# Swapping side chains in a nanobody against CsbD

The target is the general stress protein CsbD from Flavobacteriaceae, or possibly one domain of it. Its site combines several helices with neighboring loops and offers aromatic and aliphatic side chains alongside charged ones.

Target sequence: MENRNKQASELFKVQGDWGKQSKALQEKYPSLTSEDVKFEAGKEADLFKRLETRLEKNRNEVIGILKTTHQACS

The binder is a 118-residue nanobody that starts as: QVQLVESGGGMVQPGGSLRLSCAASGFEFLFATQSWVRRAPGKGPEWVSTIAPLTGTTNYADSVKGRFTISRDNAKNTLYLQMNSLKPEDTALYYCAAFDGVEEELHWGQGTQVTVSS

The two are predicted to dock like this:
Amino acid sequence: MENRNKQASELFKVQGDWGKQSKALQEKYPSLTSEDVKFEAGKEADLFKRLETRLEKNRNEVIGILKTTHQACS
Amino acid sequence: QVQLVESGGGMVQPGGSLRLSCAASGFEFLFATQSWVRRAPGKGPEWVSTIAPLTGTTNYADSVKGRFTISRDNAKNTLYLQMNSLKPEDTALYYCAAFDGVEEELHWGQGTQVTVSS
């Protein structure tokens, strides 16, 4: 049980193209840097924290922004 | 509370098809890395397929590529695995797994049995 996250990473092999959504975020929120919008599967909390800090918004607001961006880019 | 409930398993002849479902609740479905993992008799877990959070990018084990398709319906919080051209080697207990990116927790369903036999 203590190696749960290590075993999970071995079970999840994902490479994604985040470029469209990250570009849309930076266009709407020009204060966001390229580092702020970096994303890898399994590191969603790091993305949330960077957006919270840069945009001065809470977790729920950031989740909402990301949901809206996802819908617009679909 | 997090729930992952698999369904759609059963017995099918070689060459047949099955569609597995995994109904999810209790976490932000869009922000989860979601996978199908299977355990054949006498073997450890084998990763089958993954769909990425947000982007929806998919990846597959070589053994199932071209035959299986992972998908999801974010409105219904349901993950799917379409399995075509089934082989006896695909016989296994199939698990739905989700890594909840918001809470950073890994969750597993109890599995649904797929048996490919003549």

Numbering runs sequentially along each chain, not by an antibody scheme. The nanobody's binding loops, CDR1, CDR2 and CDR3, meet target helix residues including F12, W18, F48, I63 and K67, and target loop residues including V14 and F39. Every structure here is modeled, and every binding outcome is a prediction rather than a measurement. Each mutant is made from the running best, initially the starting design.

1. In CDR2, T55 rests against target W18, and T57 against target Q15 and G16. Do T55L and T57S bring stronger binding than the running best? No, predicted binding weakens. The mutant has no reliable pose, so neither swap can be singled out.

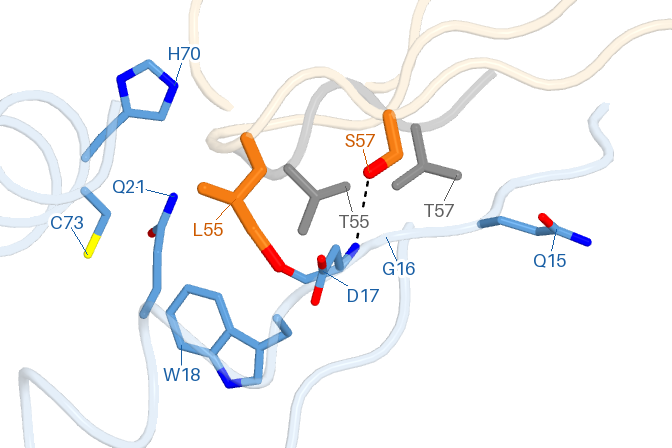
T55L and T57S near target Q15, G16 and W18, with old side chains gray, new ones orange and target residues blue. These views use one predicted model apiece and draw its polar contacts as dashes; the text follows the consensus of the predictions, so the two can differ.

2. Binder T33 lies against target F12, while S35 and L106 graze target L11 and A8, respectively. What is the effect of T33F, S35L and L106V on binding? Negative, by prediction. The new contacts are uncertain, but a phenyl ring may be too large for threonine's space.

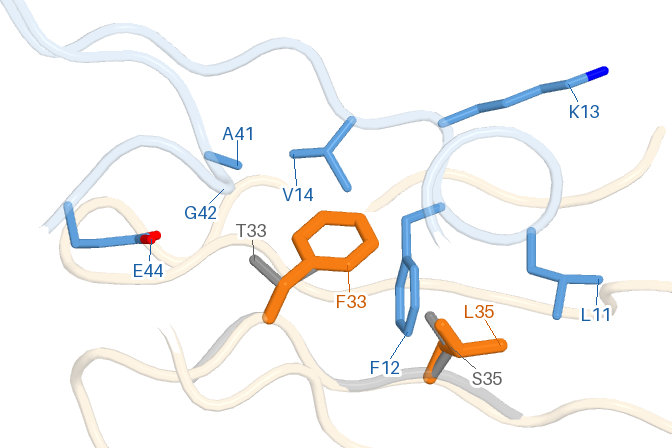
T33F and S35L, overlaid on the earlier pose, near target L11 and F12.

3. F99 in CDR3 contacts target F12 and G42. Where does F99H stand relative to the running best? Behind it in predicted binding. The model cannot place this mutant confidently, but the smaller, more polar histidine is probably a poorer partner for the target's phenyl ring.

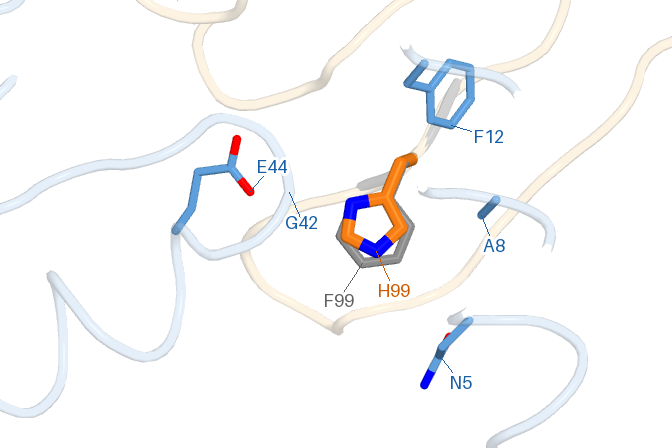
F99H beside target F12 and G42.

4. A52 in CDR2 touches target V14, and F99 touches target F12 and G42. If A52S and F99L were made, would binding suffer? Yes, it is predicted to. No dependable pose emerges, though both swaps plausibly reduce nonpolar contact.

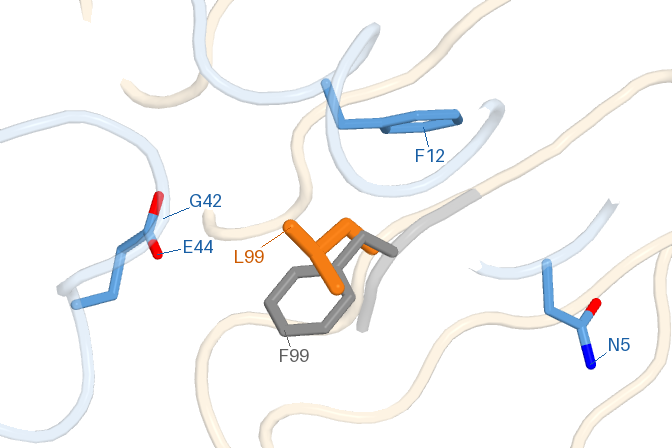
F99L near target F12 and G42.

5. Binder T55 meets target W18, while V102 in CDR3 sits against target F48 and I63. Would T55F with V102Y bind better or worse than the running best? Worse, in the prediction. The geometry is unresolved; either new ring could crowd a spot that suits a short, branched side chain.

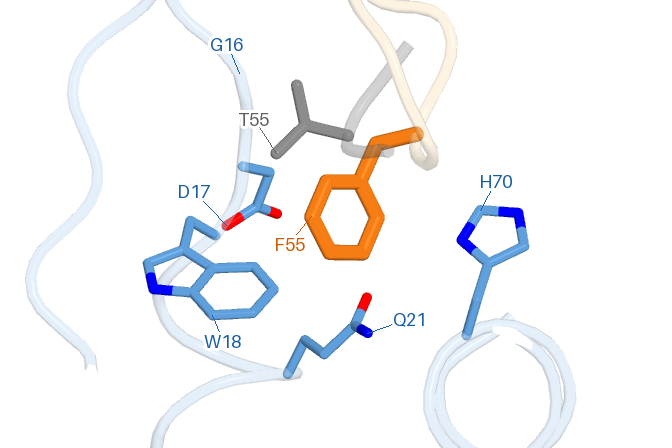
T55F beside target G16 and W18.

6. Binder F99 leans on target F12 and G42, and G101 skims target E44, A45 and F48. Do F99L and G101F strengthen binding? No, computed binding weakens, and the placement is uncertain. Replacing glycine adds bulk and restricts the backbone, which may compound the loss of the ring at 99.

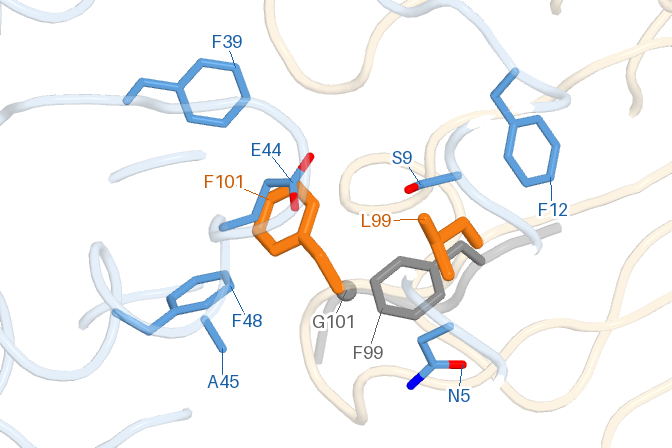
G101F and F99L near target F12, E44, A45 and F48.

7. F31 in CDR1 nestles among target F48, I63, L66 and K67, while T50 in CDR2 touches target V14. What effect do F31I and T50I have on binding? A negative one is predicted. There is no trustworthy pose, but isoleucine may fill the hydrophobic patch less fully than F31 does.

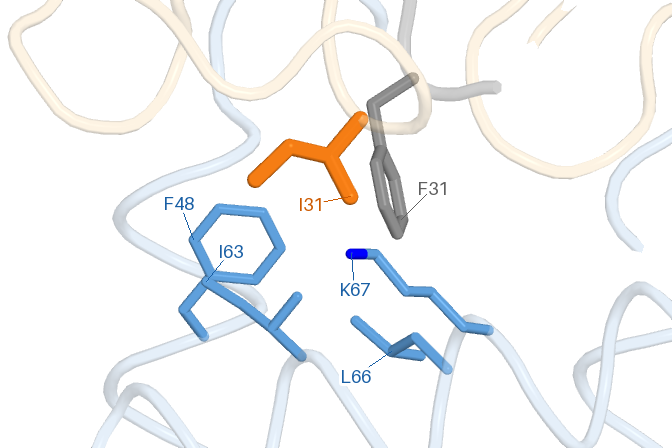
F31I among target F48, I63, L66 and K67.

8. Binder E28 forms a salt bridge with target K67, and S35 brushes target L11. Where does E28Y with S35D stand against the running best? It is predicted to fall behind. The contacts are unresolved, but tyrosine cannot keep the charge pair, and aspartate may be costly beside a nonpolar leucine.

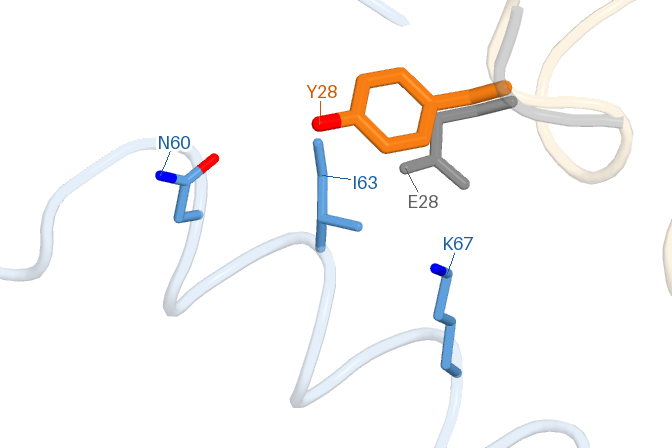
E28Y, overlaid on the earlier pose, near target I63 and K67.

9. Binder F31 occupies the patch around target F48 and L66, and T50 adjoins target V14. Would binding suffer with F31Y and T50N? Yes, modeled binding suffers, with no clear pose. Both swaps add polarity against greasy surfaces, where it may lack hydrogen-bond partners.

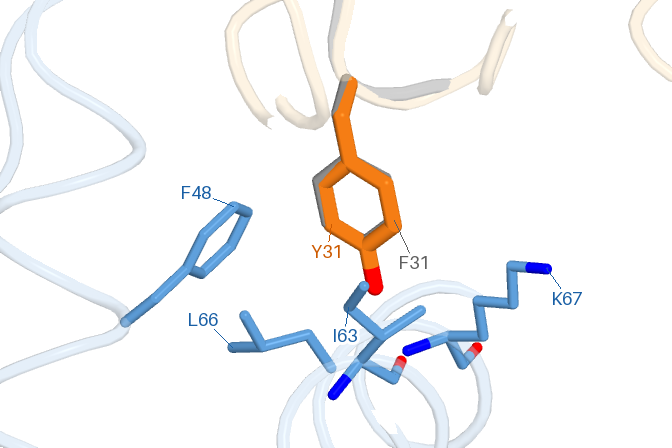
F31Y, overlaid on the earlier pose, among target F48, I63, L66 and K67.

10. Binder E28 pairs with target K67, A52 touches target V14, and G101 grazes target E44, A45 and F48. Do E28Y, A52W and G101V bring stronger binding? No, it is expected to weaken. Without a reliable pose, crowding and the lost charge are both possible causes.

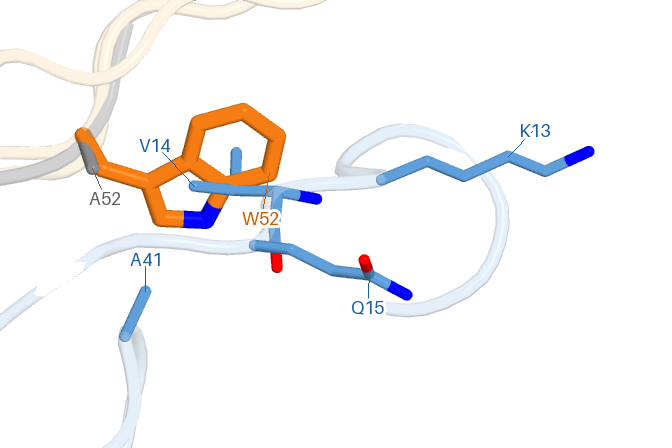
A52W, overlaid on the earlier pose, near target V14 and A41.

11. Binder A52 sets its methyl group against target V14. What is the effect of A52P alone? Negative, according to the prediction. The new arrangement is uncertain, but a proline directly before the binder's P53 may distort CDR2.

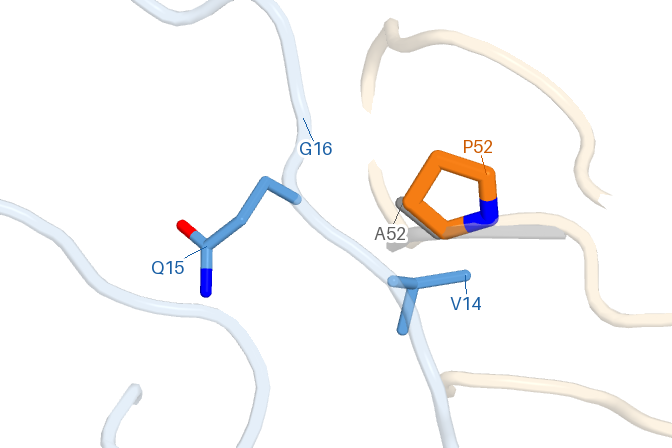
A52P beside target V14, Q15 and G16.

12. Binder P53 lies against target F39, A41 and E44, and T55 against target W18. Where do P53Y and T55Q leave the mutant relative to the running best? Behind, in computed binding. Its pose is unsettled, and the longer side chains may not fit this close to the target.

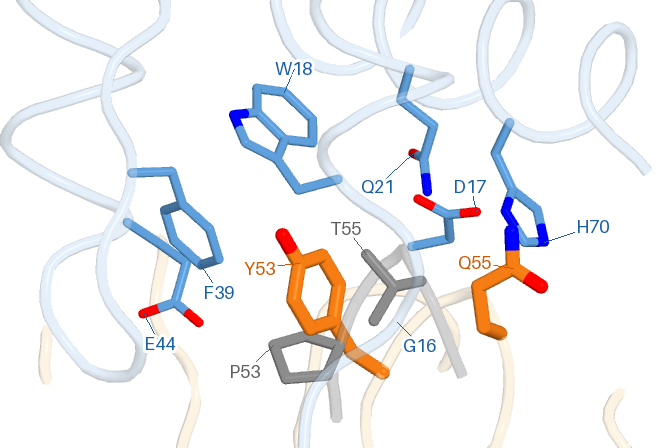
T55Q and P53Y near target W18, F39 and E44.

13. L30 in CDR1 rests on target K67 and H70. If L30D were made, would binding suffer? Yes, predicted binding drops, and no convincing pose appears. An acid beside a lysine looks attractive, but leucine's nonpolar contact with the lysine's carbon chain and the histidine ring probably matters more.

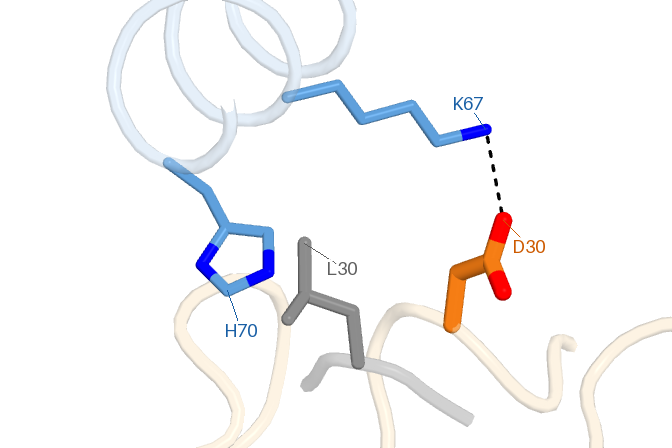
L30D beside target K67 and H70.

14. Q34 in CDR1 has no consistent target contact, while T57 lies against target Q15 and G16. Would binding suffer with Q34F and T57A? No, predicted binding improves greatly, and both swaps carry forward. F34 also lacks a steady contact, and A57 only skims target V14, Q15 and G16. Elsewhere, binder S35 and T50 gain hydrogen bonds to the backbone of target L11, while P53 loses target F39. The nanobody may be settling differently, through altered internal packing or a trimmed CDR2, but neither swap is tested alone.

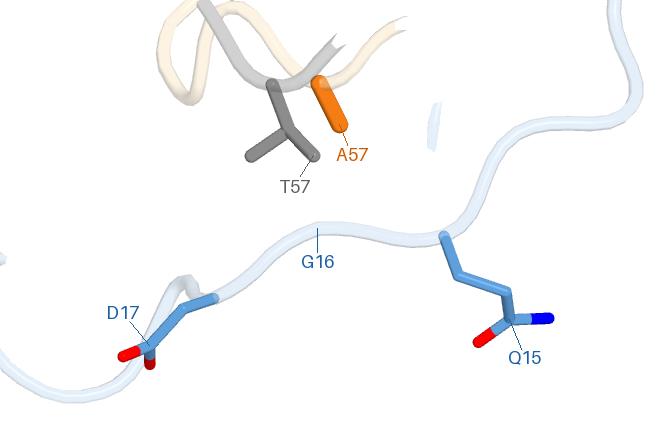
T57A beside target Q15, G16 and D17.

15. Binder F99 still sits against target F12 and G42. Would F99I bind better or worse than the running best? Far worse, by prediction, with no reliable placement. Hydrophobicity alone seems insufficient: isoleucine branches close to the backbone and cannot reproduce a flat ring.

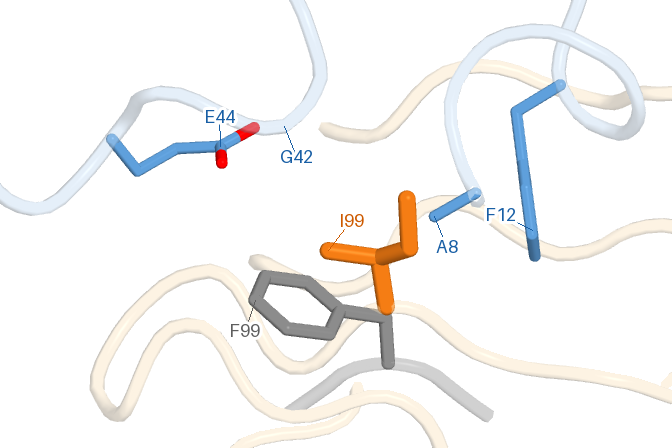
F99I near target A8, F12 and G42.

16. Binder F31 contacts target F48, I63, L66 and K67, while T33 meets target F12 and A52 meets target V14. Do F31M, T33F and A52M strengthen binding? No, modeled binding weakens sharply. The contacts cannot be read confidently, but removing one ring while enlarging two small residues probably spoils the fit.

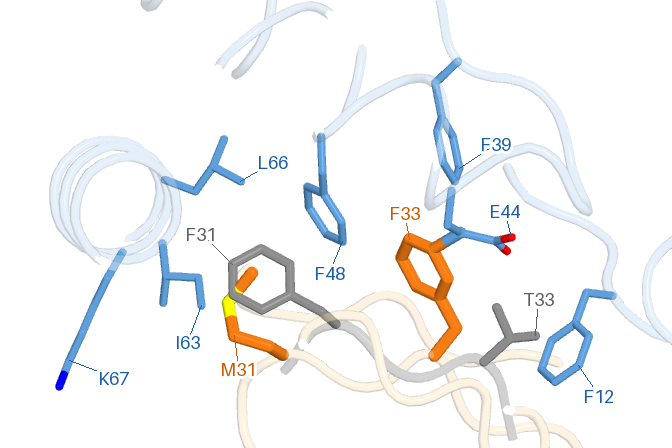
F31M and T33F near target F12, F48, I63 and L66.

17. Binder S35 now hydrogen-bonds to the backbone of target L11. What is the effect of S35V on binding? Strongly positive in the prediction, so it joins the running best. Valine gives up the hydrogen bond and makes no steady target contact, while binder A57 settles against target V14. These contacts do not explain so large a gain; better packing within the nanobody is one possibility.

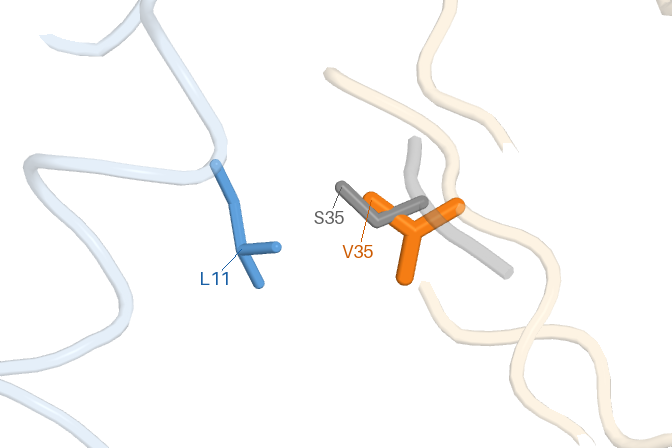
S35V near target L11.

18. In this background, binder F99 again touches target F12 and G42. Where does F99L alone stand relative to the running best? Behind it, as computed. Leucine keeps contact with target F12 but loses G42, suggesting that it covers this surface less well than the ring.

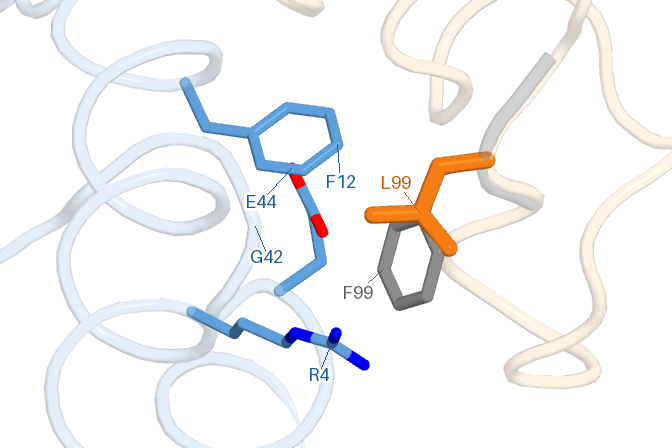
F99L near target R4, F12 and G42.

19. Binder P53 contacts target A41 and E44, F99 contacts target F12 and G42, and L106 in CDR3 now rests on target R4. Would binding suffer with P53S, F99L and L106Y? No, predicted binding improves, and all three are kept. S53 hydrogen-bonds to target E44, and L99 retains target F12. Y106 lies along target N5, A8, S9 and F12, hydrogen-bonding to the backbone of N5 and S9. Binder A52 and A57 lose their hold on target V14. Since F99L alone is unfavorable, the gain likely comes from P53S, L106Y or both.

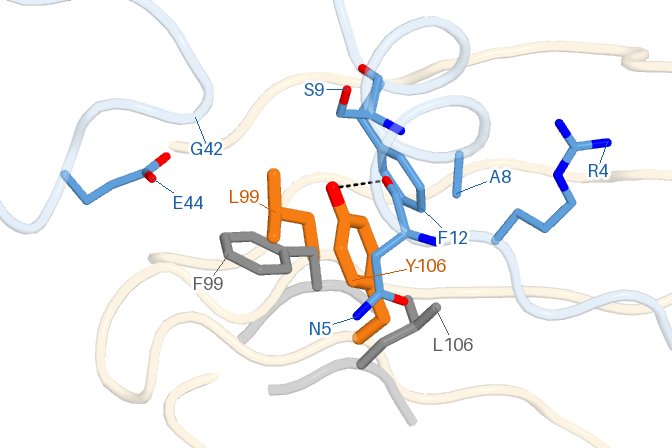
L106Y and F99L near target N5, A8, S9 and F12.

The overall best is mutant 19, which carries Q34F, S35V, P53S, T57A, F99L and L106Y. Its modeled interface is confident, and it is predicted to bind far better than the start.

Final sequence: QVQLVESGGGMVQPGGSLRLSCAASGFEFLFATFVWVRRAPGKGPEWVSTIASLTGATNYADSVKGRFTISRDNAKNTLYLQMNSLKPEDTALYYCAALDGVEEEYHWGQGTQVTVSS

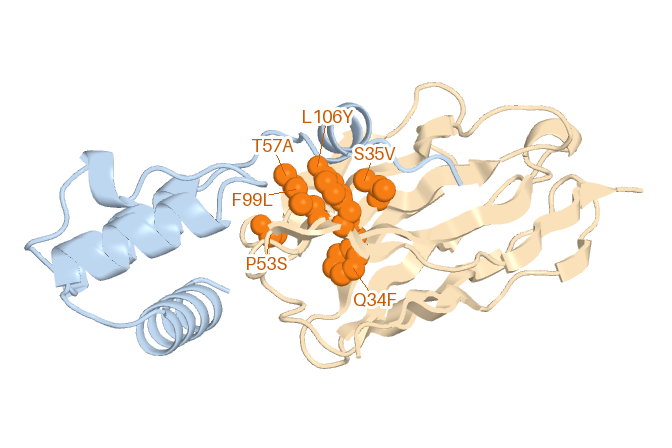
The whole final complex, with the target pale blue, the binder pale orange and side chains that differ from the start as orange spheres.

What does this target want from a binder? The predictions favor nonpolar cover for its helices. Binder F31 and V102 share the patch around target F48 and I63, L30 covers target K67 and H70, and E28 supplies an opposite charge for that lysine. Target F12 is surrounded by binder T33, V35, L99 and Y106. At 99, phenylalanine beats histidine, isoleucine and leucine in single swaps, so the final leucine is best read as tolerated.

The predictions also favor valine at 35, which joins framework W47 against target L11 in the final model, and the pairing of F34 with A57. In CDR2, the favored design uses mostly compact residues with specific partners: T50 hydrogen-bonds to the backbone of target L11, S53 bonds to target E44, and L54 and T55 lie against target W18. At 106, tyrosine offers the target helix both a ring and hydrogen bonding.

The clearest things to avoid are aspartate at 30, proline at 52, and histidine or isoleucine at 99. Replacing E28 or F31, or adding bulk at 33, 52, 55, 101 or 102, also accompanies weaker predicted binding, though only in mutants with several swaps, where the blame cannot be assigned.